Interviewer: The target is a MarR family transcriptional regulator from Hyphomicrobiaceae: MSQSSLSPAELESAIHMLHRAGQCADDLFSAGVEHAQLTPRQYIVLRCAASSEGASQTDLVDATGIDRSTLADIVRRLVERGYLGRERKRRASGLYGVQVRRESVEVLASTQPITESCERQLLDAVAPGDREAFLRSLRSIVTTFGPISSARVASKTAQPSGDDASGPDEIKARPATASANLNV

The starting design is a 66-residue minibinder: PTLEEMADNVQSAQGKMTKVLYNAVVTKRQTGGEPAERAARIEKLALEVLDELDALEADLERAIAQ

Modelled complex:
């Protein structure tokens, strides 16, 4: 007869389970796209940029939920790899935008079906009748606690949810726990 | 239009043509037969247009720098 040293409630706290589920999602993505050599956050930023014509970095912050300094570092790295262009010249409307370069087309085209399959695999763990409620609950959390929903600005220069302060250039050496916290 | 406006328009065209390229590559990868063959030709044409748009952007940037 064995006894667990942790209660079921401790193992299933909402915060703990969100961290674990996020880690599982990251592991699915990484396993599916290892040849692309993109982290989940790098792929999300690249995909968001590809979905728009000239999204600003502010637009990308809003779309991804990644804090501004981390997003700028991701954009810089994607520019260095040739996947994104540098900031656009002044547009006729006076706005800058980040543009996807042709060099990223193959990685985006080859990765999209894999990420769609990863998404399907993740949702297969949720009973079919629960999937819409599950996604709605996730959206509610993101909407309630996401970036720029209140006037709390000064504390965002620190890592508020355990994200490291380093850029994403340690992709191959980082422990899995660092990648479990994908968003703000 | 000013030279800067012309350069902005070239950059907009580059973005649109990159989307054409992406859609062609996706179609080529996900189909076979005549759809895939036509997508491959569109891919080639889009890359040629992007080459020329890149060259035109460079020409305009040199003119702006004067």
């Amino acid at each position: 007869m064995s006894q667990s040293s942790l209660s079921p409630a401790e193992l299933e706290s909402a915060i703990h389970m969100l961290h674990r589920a996020g880690q599982c999602a990251d592991d699915l993505f990484s396993a599916g796209v290892e040849h692309a050599q993109l982290t989940p956050r790098q792929y999300i930023v690249l995909r968001c940029a590809a979905s728009s014509e000239g999204a600003s970095q502010t637009d990308l912050v809003d779309a991804t939920g990644i804090d501004r300094s981390t997003l700028a570092d991701i954009v810089r790295r994607l520019v260095e790899r040739g996947y994104l262009g540098r900031e656009r010249k002044r547009r006729a409307s006076g706005l800058y935008g980040v543009q996807v370069r042709r060099e990223s087309v193959e990685v985006l085209a080859s990765t999209q079906p894999i990420t769609e399959s990863c998404e399907r695999q993740l949702l297969d763990a949720v009973a079919p009748g629960d999937r819409e409620a599950f996604l709605r609950s996730l959206r509610s959390i993101v909407t309630t606690f996401g970036p720029i929903s209140s006037a709390r600005v000064a504390s965002k220069t620190a890592q508020p949810s355990g994200d490291d302060a380093s850029g994403p250039d340690e992709i191959k050496a980082r422990p899995a726990t660092a990648s479990a916290n994908l968003n703000v | 239009p000013t030279l800067e406006e012309m350069a902005d328009n070239v950059q907009s065209a580059q973005g649109k043509m990159t989307k054409v390229l992406y859609n062609a590559v996706v179609t080529k990868r996900q189909t076979g037969g005549e759809p895939a063959e036509r997508a491959a030709r569109i891919e080639k044409l889009a890359l040629e247009v992007l080459d020329e748009l890149d060259a035109l952007e460079a020409d305009l940037e040199r003119a702006i720098a004067q």

How does it sit?

Designer: Its first helix lays Leu21, Tyr22, Val25 and Val26 over the target's Val105, Leu108 and Ala109, while its Lys16 and Arg29 form salt bridges with target Glu53 and Glu106. Its second helix meets target Arg102 through Leu50, Asp51 and Asp54. These structures, like every verdict on whether a mutation helps, hurts or leaves binding alone, are computed rather than measured.

Interviewer: Each mutant is compared with the baseline, the best binder so far. What does p.Gly15Ser/p.Lys19Arg do?

Designer: Predicted affinity rises, and this becomes the baseline. Both new side chains only graze the target, Ser15 at Glu53 and Gln99, Arg19 at Glu53. However, binder Asp8 gains contact with target Lys89, and binder Gln11 with target Arg86 and Glu87. Replacing glycine may steady the helix, though neither mutation is isolated.

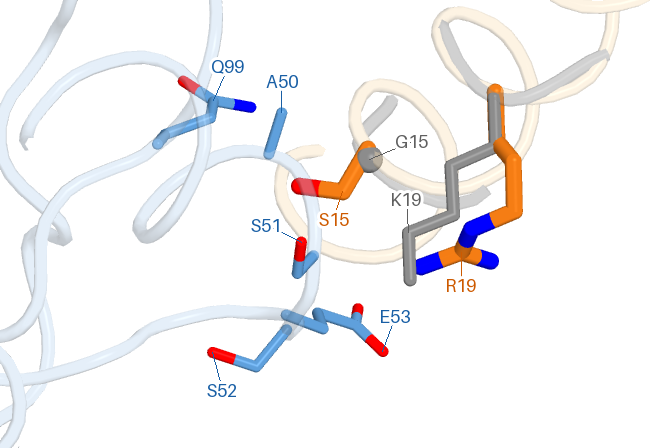
The p.Gly15Ser/p.Lys19Arg sites near target Ala50, Ser51, Ser52, Glu53 and Gln99, with old side chains gray, new ones orange and target residues blue. Here and below, any dashes link polar atoms that lie close in one sampled model; the discussion ignores those that don't recur across predictions.

Interviewer: What about p.Leu21His/p.Arg29Ala/p.Leu50Val?

Designer: Predicted affinity falls sharply. Ala29 cannot make arginine's salt bridge to target Glu106. His21 still meets target Val105, and Val50 still meets target Arg102, but without the former backbone hydrogen bond. Binder Tyr22 also loses its bond to target Gln112, so several losses may contribute.

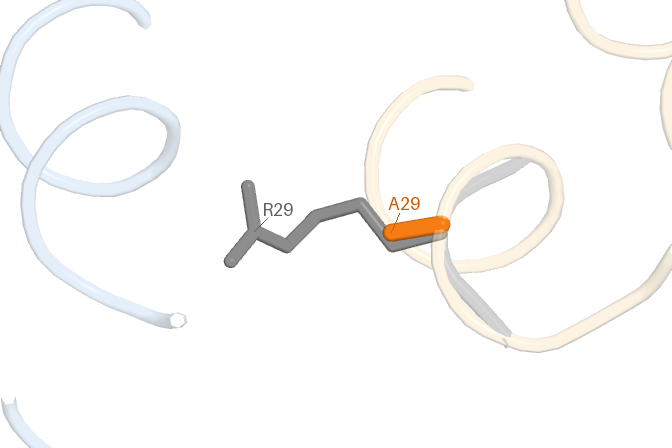
The p.Arg29Ala site, with the old binder superimposed on the new pose and no target residue near enough to draw.

Interviewer: And p.Leu21Val alone?

Designer: It lowers predicted affinity. Valine rests against target Val105 just as leucine does, so the contacts offer no clear explanation. Leucine's shape or greater helix propensity may matter.

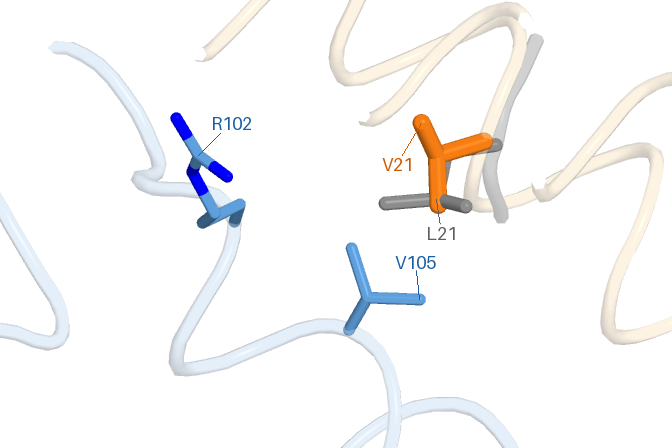
The p.Leu21Val site beside target Arg102 and Val105.

Interviewer: What happens with p.Leu47Trp, on the second helix?

Designer: Predicted affinity falls. Leucine hardly reaches target Arg102, whereas tryptophan lies against it and forms a backbone hydrogen bond. Binder Leu50 loses its own such bond, however, and the added contact brings no net benefit.

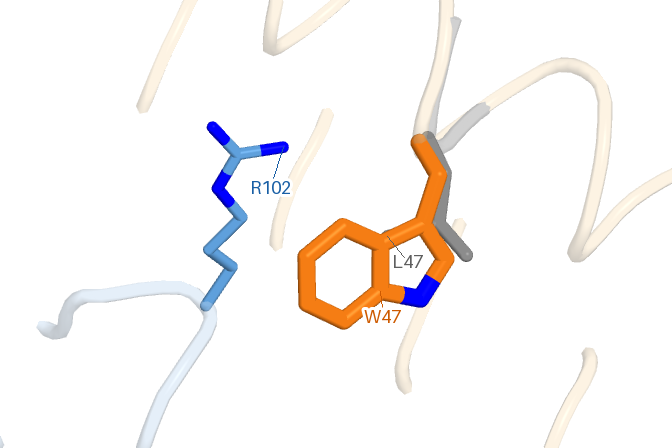
The p.Leu47Trp site beside target Arg102.

Interviewer: How does p.Asn23Glu fare?

Designer: Predicted affinity rises, making it the baseline. Neither residue has a lasting target contact, although binder Val25 now settles against target Ala109. The effect may be indirect, since glutamate suits a helix better than asparagine.

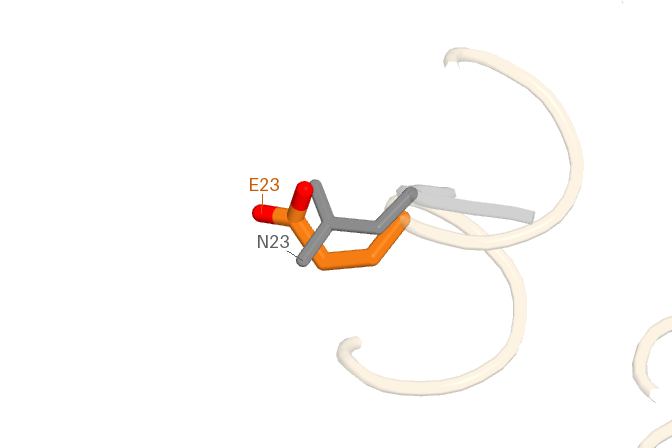
The p.Asn23Glu site, with no target residue within drawing range.

Interviewer: What about p.Asp54Ser?

Designer: Here predicted affinity drops. The salt bridge to target Arg102 becomes an ordinary hydrogen bond, suggesting that this arginine prefers a negatively charged partner to a merely polar one.

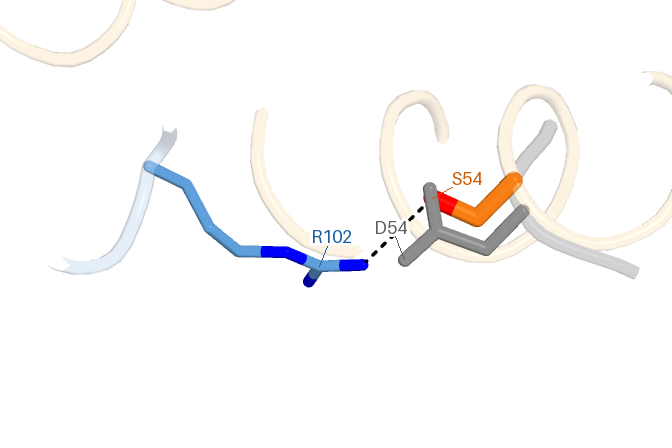
The p.Asp54Ser site next to target Arg102.

Interviewer: And p.Glu4Gly/p.Leu47Arg/p.Leu50Phe?

Designer: Together they reduce predicted affinity. Arg47 gains a salt bridge to target Glu106, and Phe50 keeps leucine's contact with target Arg102, but Gly4 gives up the salt bridge to target Arg88. Glycine may also loosen the helix; the individual effects cannot be separated.

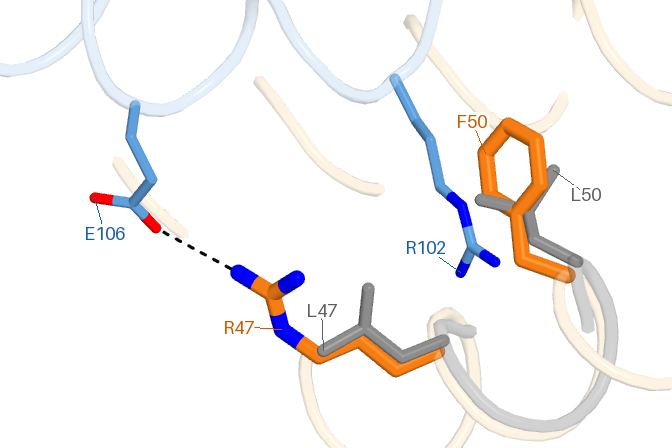
The p.Leu47Arg/p.Leu50Phe sites with target Arg102 and Glu106.

Interviewer: What comes of p.Thr18Ile/p.Tyr22Ile/p.Gln30Glu?

Designer: Predicted affinity rises, and all three are carried forward. Where threonine only brushes the target, Ile18 nestles against its Val100, Arg101 and Arg102. Ile22 keeps target Val105 and Leu108 but gives up tyrosine's contact with Ala109 and hydrogen bond to Gln112. Glu30 newly reaches target Pro113. Better nonpolar packing at position 18 is plausible, but the credit belongs to the set.

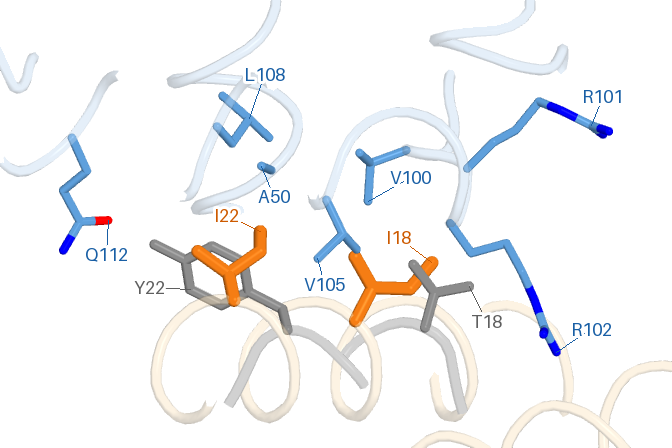
The p.Thr18Ile/p.Tyr22Ile sites among target Val100, Arg101, Arg102, Val105, Leu108 and Gln112.

Interviewer: How about p.Ile18Leu/p.Asp54Thr?

Designer: There is a large fall in predicted affinity. Leu18 keeps target Arg101 and Arg102 but loses Val100, and Thr54 forfeits the salt bridge to target Arg102. That echoes the serine at position 54, though the altered shape at 18 may add to the cost.

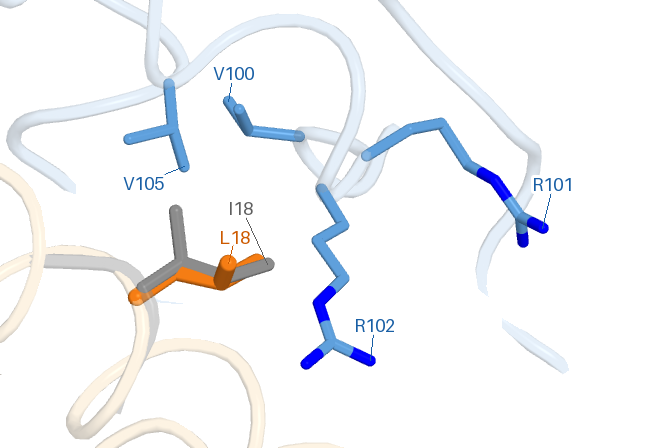
The p.Ile18Leu site by target Val100, Arg101, Arg102 and Val105.

Interviewer: And p.Leu21Ile/p.Glu23Leu?

Designer: Predicted affinity declines. Ile21 still touches target Val105, but Leu23 cannot make the hydrogen bond to target Gln112 that Glu23 has in this baseline. Binder Val26 loses that glutamine too. Isoleucine, like valine, branches near the backbone, which may suit position 21 poorly.

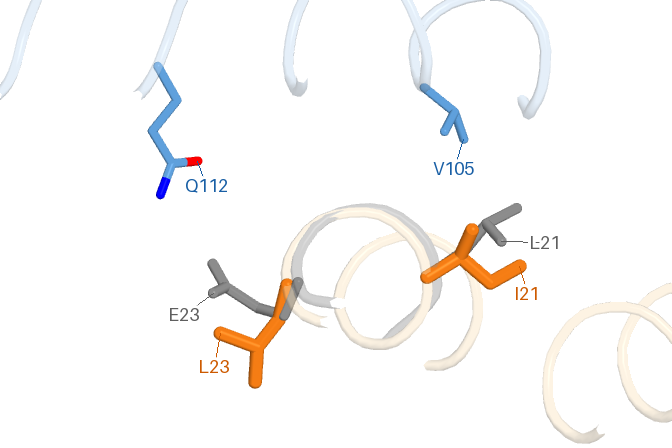
The p.Leu21Ile/p.Glu23Leu sites with target Val105 and Gln112.

Interviewer: What does p.Gln11Lys/p.Ile22Leu/p.Asp51Tyr do?

Designer: It sends predicted affinity steeply down. Tyr51 scarcely meets target Arg102, where aspartate forms a salt bridge. Lys11 keeps the backbone hydrogen bond to target Gln99 but loses the packing, while Leu22 adds contact with target Ala109. The missing salt bridge is a likely contributor.

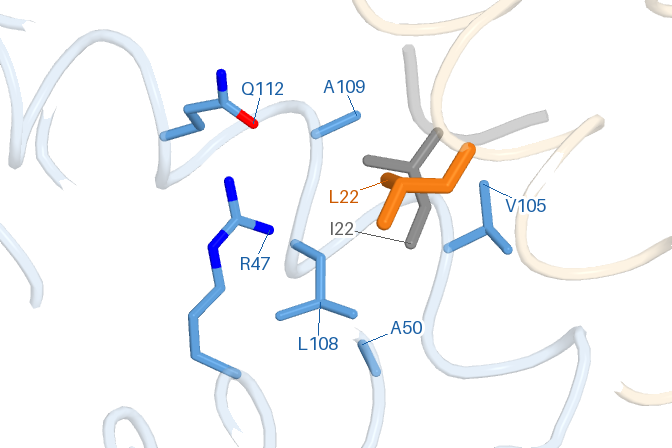
The p.Ile22Leu site near target Ala50, Val105, Leu108, Ala109 and Gln112.

Interviewer: What about p.Arg29Leu/p.Asp51Glu?

Designer: Predicted affinity falls a long way. Leu29 loses the salt bridge to target Glu106, and Glu51 the one to target Arg102. Glutamate keeps aspartate's charge yet hardly touches the arginine, so length appears to matter as well.

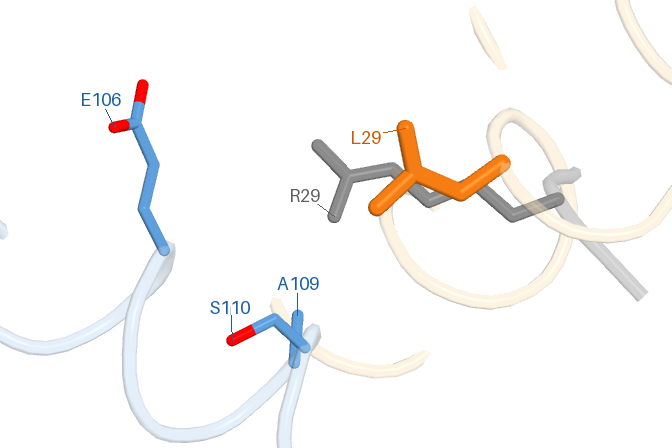
The p.Arg29Leu site with target Glu106, Ala109 and Ser110.

Interviewer: And p.Ile18Gln?

Designer: Predicted affinity plunges, and no reliable bound arrangement emerges, so glutamine's contacts are uncertain. Isoleucine sits against target Val100, Arg101 and Arg102, and a longer, polar side chain probably fits that spot badly.

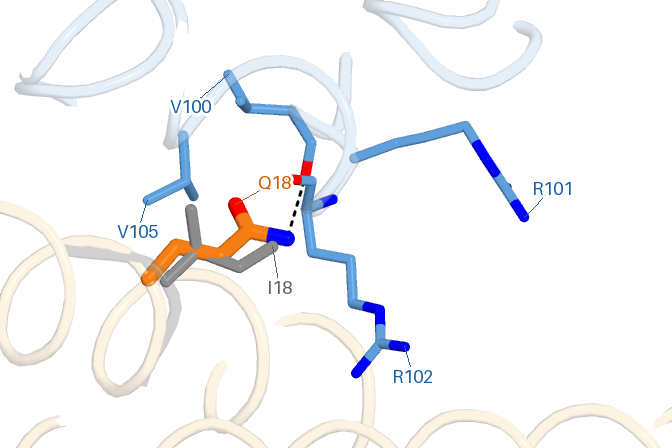
The p.Ile18Gln site with target Val100, Arg101, Arg102 and Val105.

Interviewer: How does p.Gln11His/p.Arg19Glu turn out?

Designer: Lower in predicted affinity. His11 preserves glutamine's contacts with target Gln99. By now Arg19 lies against target Ala50 and Ser51, bonds to the Ser52 backbone and pairs with Glu53; Glu19 retains only Ala50. Reversing the charge near an acidic residue is the likelier cause.

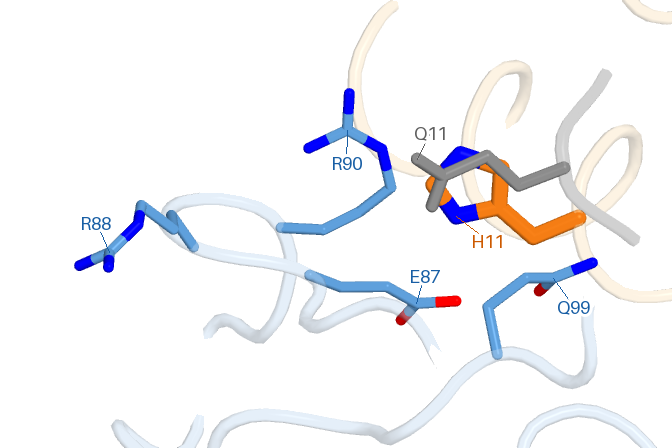
The p.Gln11His site near target Glu87, Arg88, Arg90 and Gln99.

Interviewer: What does p.Leu47Trp do on the present baseline?

Designer: This time predicted affinity rises, and the mutation is kept. Leucine again only skims target Arg102, but tryptophan now covers Val105 as well, and binder Ser15 and Arg19 gain contacts with the target's Ser52–Glu53 loop. Binder Leu50 still loses its backbone bond. The intervening mutations, perhaps Ile18 on the same patch, seem to change how the ring fits.

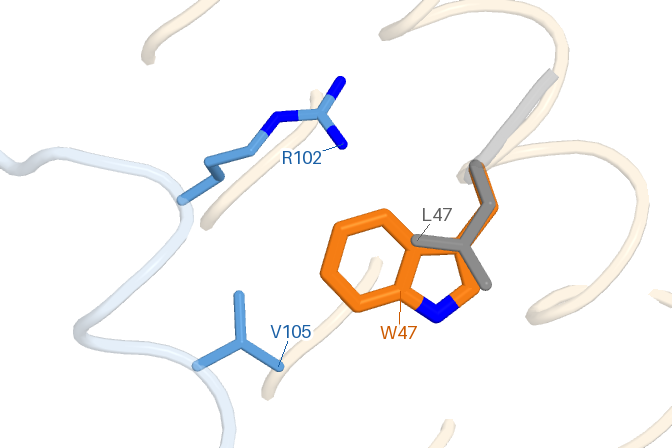
The p.Leu47Trp site with target Arg102 and Val105.

Interviewer: And p.Ile18Trp?

Designer: Predicted affinity falls heavily. Tryptophan keeps isoleucine's partners and adds target Val105, but the binder shifts. Its Ala7 and Asp8 lose target Arg88, its Gln11 loses target Glu87, and its Glu23 approaches the like-charged target Glu116. The ring is probably too bulky here.

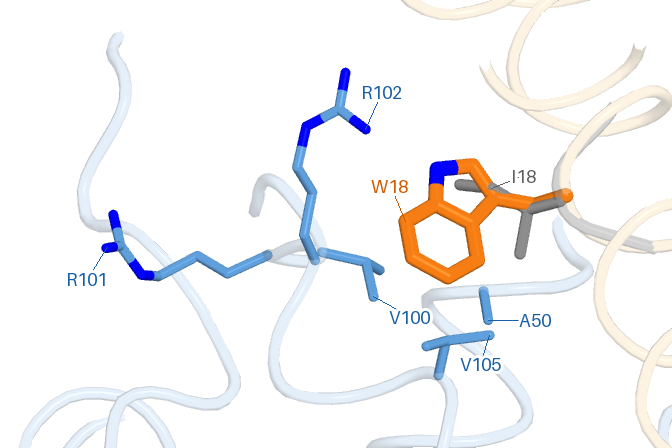
The p.Ile18Trp site near target Val100, Arg101, Arg102 and Val105, with the old binder superimposed on the new pose.

Interviewer: What about p.Glu23Ser?

Designer: Predicted affinity holds about level, and the baseline stays. Glu23 now only grazes target Gln112, and serine makes no lasting contact, so the negative charge seems dispensable here.

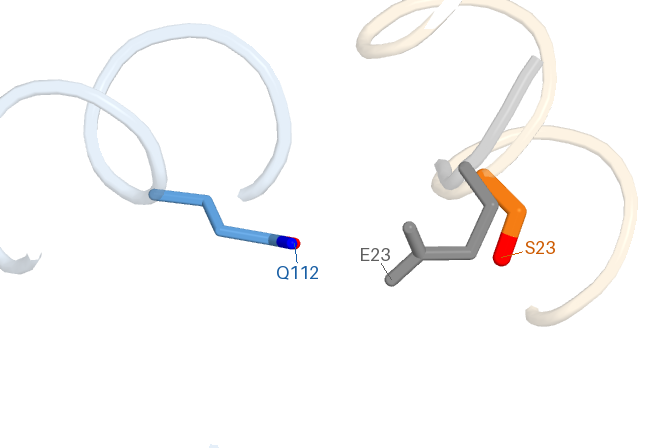
The p.Glu23Ser site near target Gln112.

Interviewer: Which design is best overall?

Designer: The one carrying p.Gly15Ser/p.Thr18Ile/p.Lys19Arg/p.Tyr22Ile/p.Asn23Glu/p.Gln30Glu/p.Leu47Trp. Its predicted affinity is far above the starting design's, and its interface is modelled with confidence.

Its sequence is: PTLEEMADNVQSAQSKMIRVLIEAVVTKRETGGEPAERAARIEKLAWEVLDELDALEADLERAIAQ

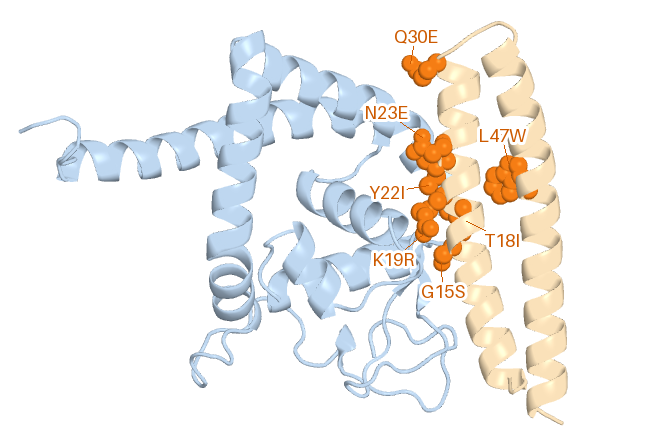
The final complex, with the target pale blue, the binder pale orange and side chains that differ from the start as orange spheres.

Interviewer: So what does this target want from a binder?

Designer: The predictions favor a closely fitted nonpolar center: binder Ile18 against target Val100, Arg101 and Arg102, with binder Leu21, Ile22, Val25 and Val26 along target Val105, Leu108 and Ala109. Tryptophan at binder position 47 helps in this setting, where it reaches both target Arg102 and Val105.

Around that center they favor complementary charges: binder Asp51 and Asp54 for target Arg102, binder Arg29 for target Glu106, and binder Lys16 and Arg19 by the target's Glu53 loop. Binder Asp8 and Glu61 pair with target Arg88, while binder Gln11 and Ser15 hydrogen-bond to target Gln99, though none of these is tested alone.

They disfavor glutamine or tryptophan at binder position 18, valine at 21 and losing the charge at 54. On the evidence of combined mutations, it also looks best to avoid an acid at 19 and to leave Arg29 and Asp51 unchanged.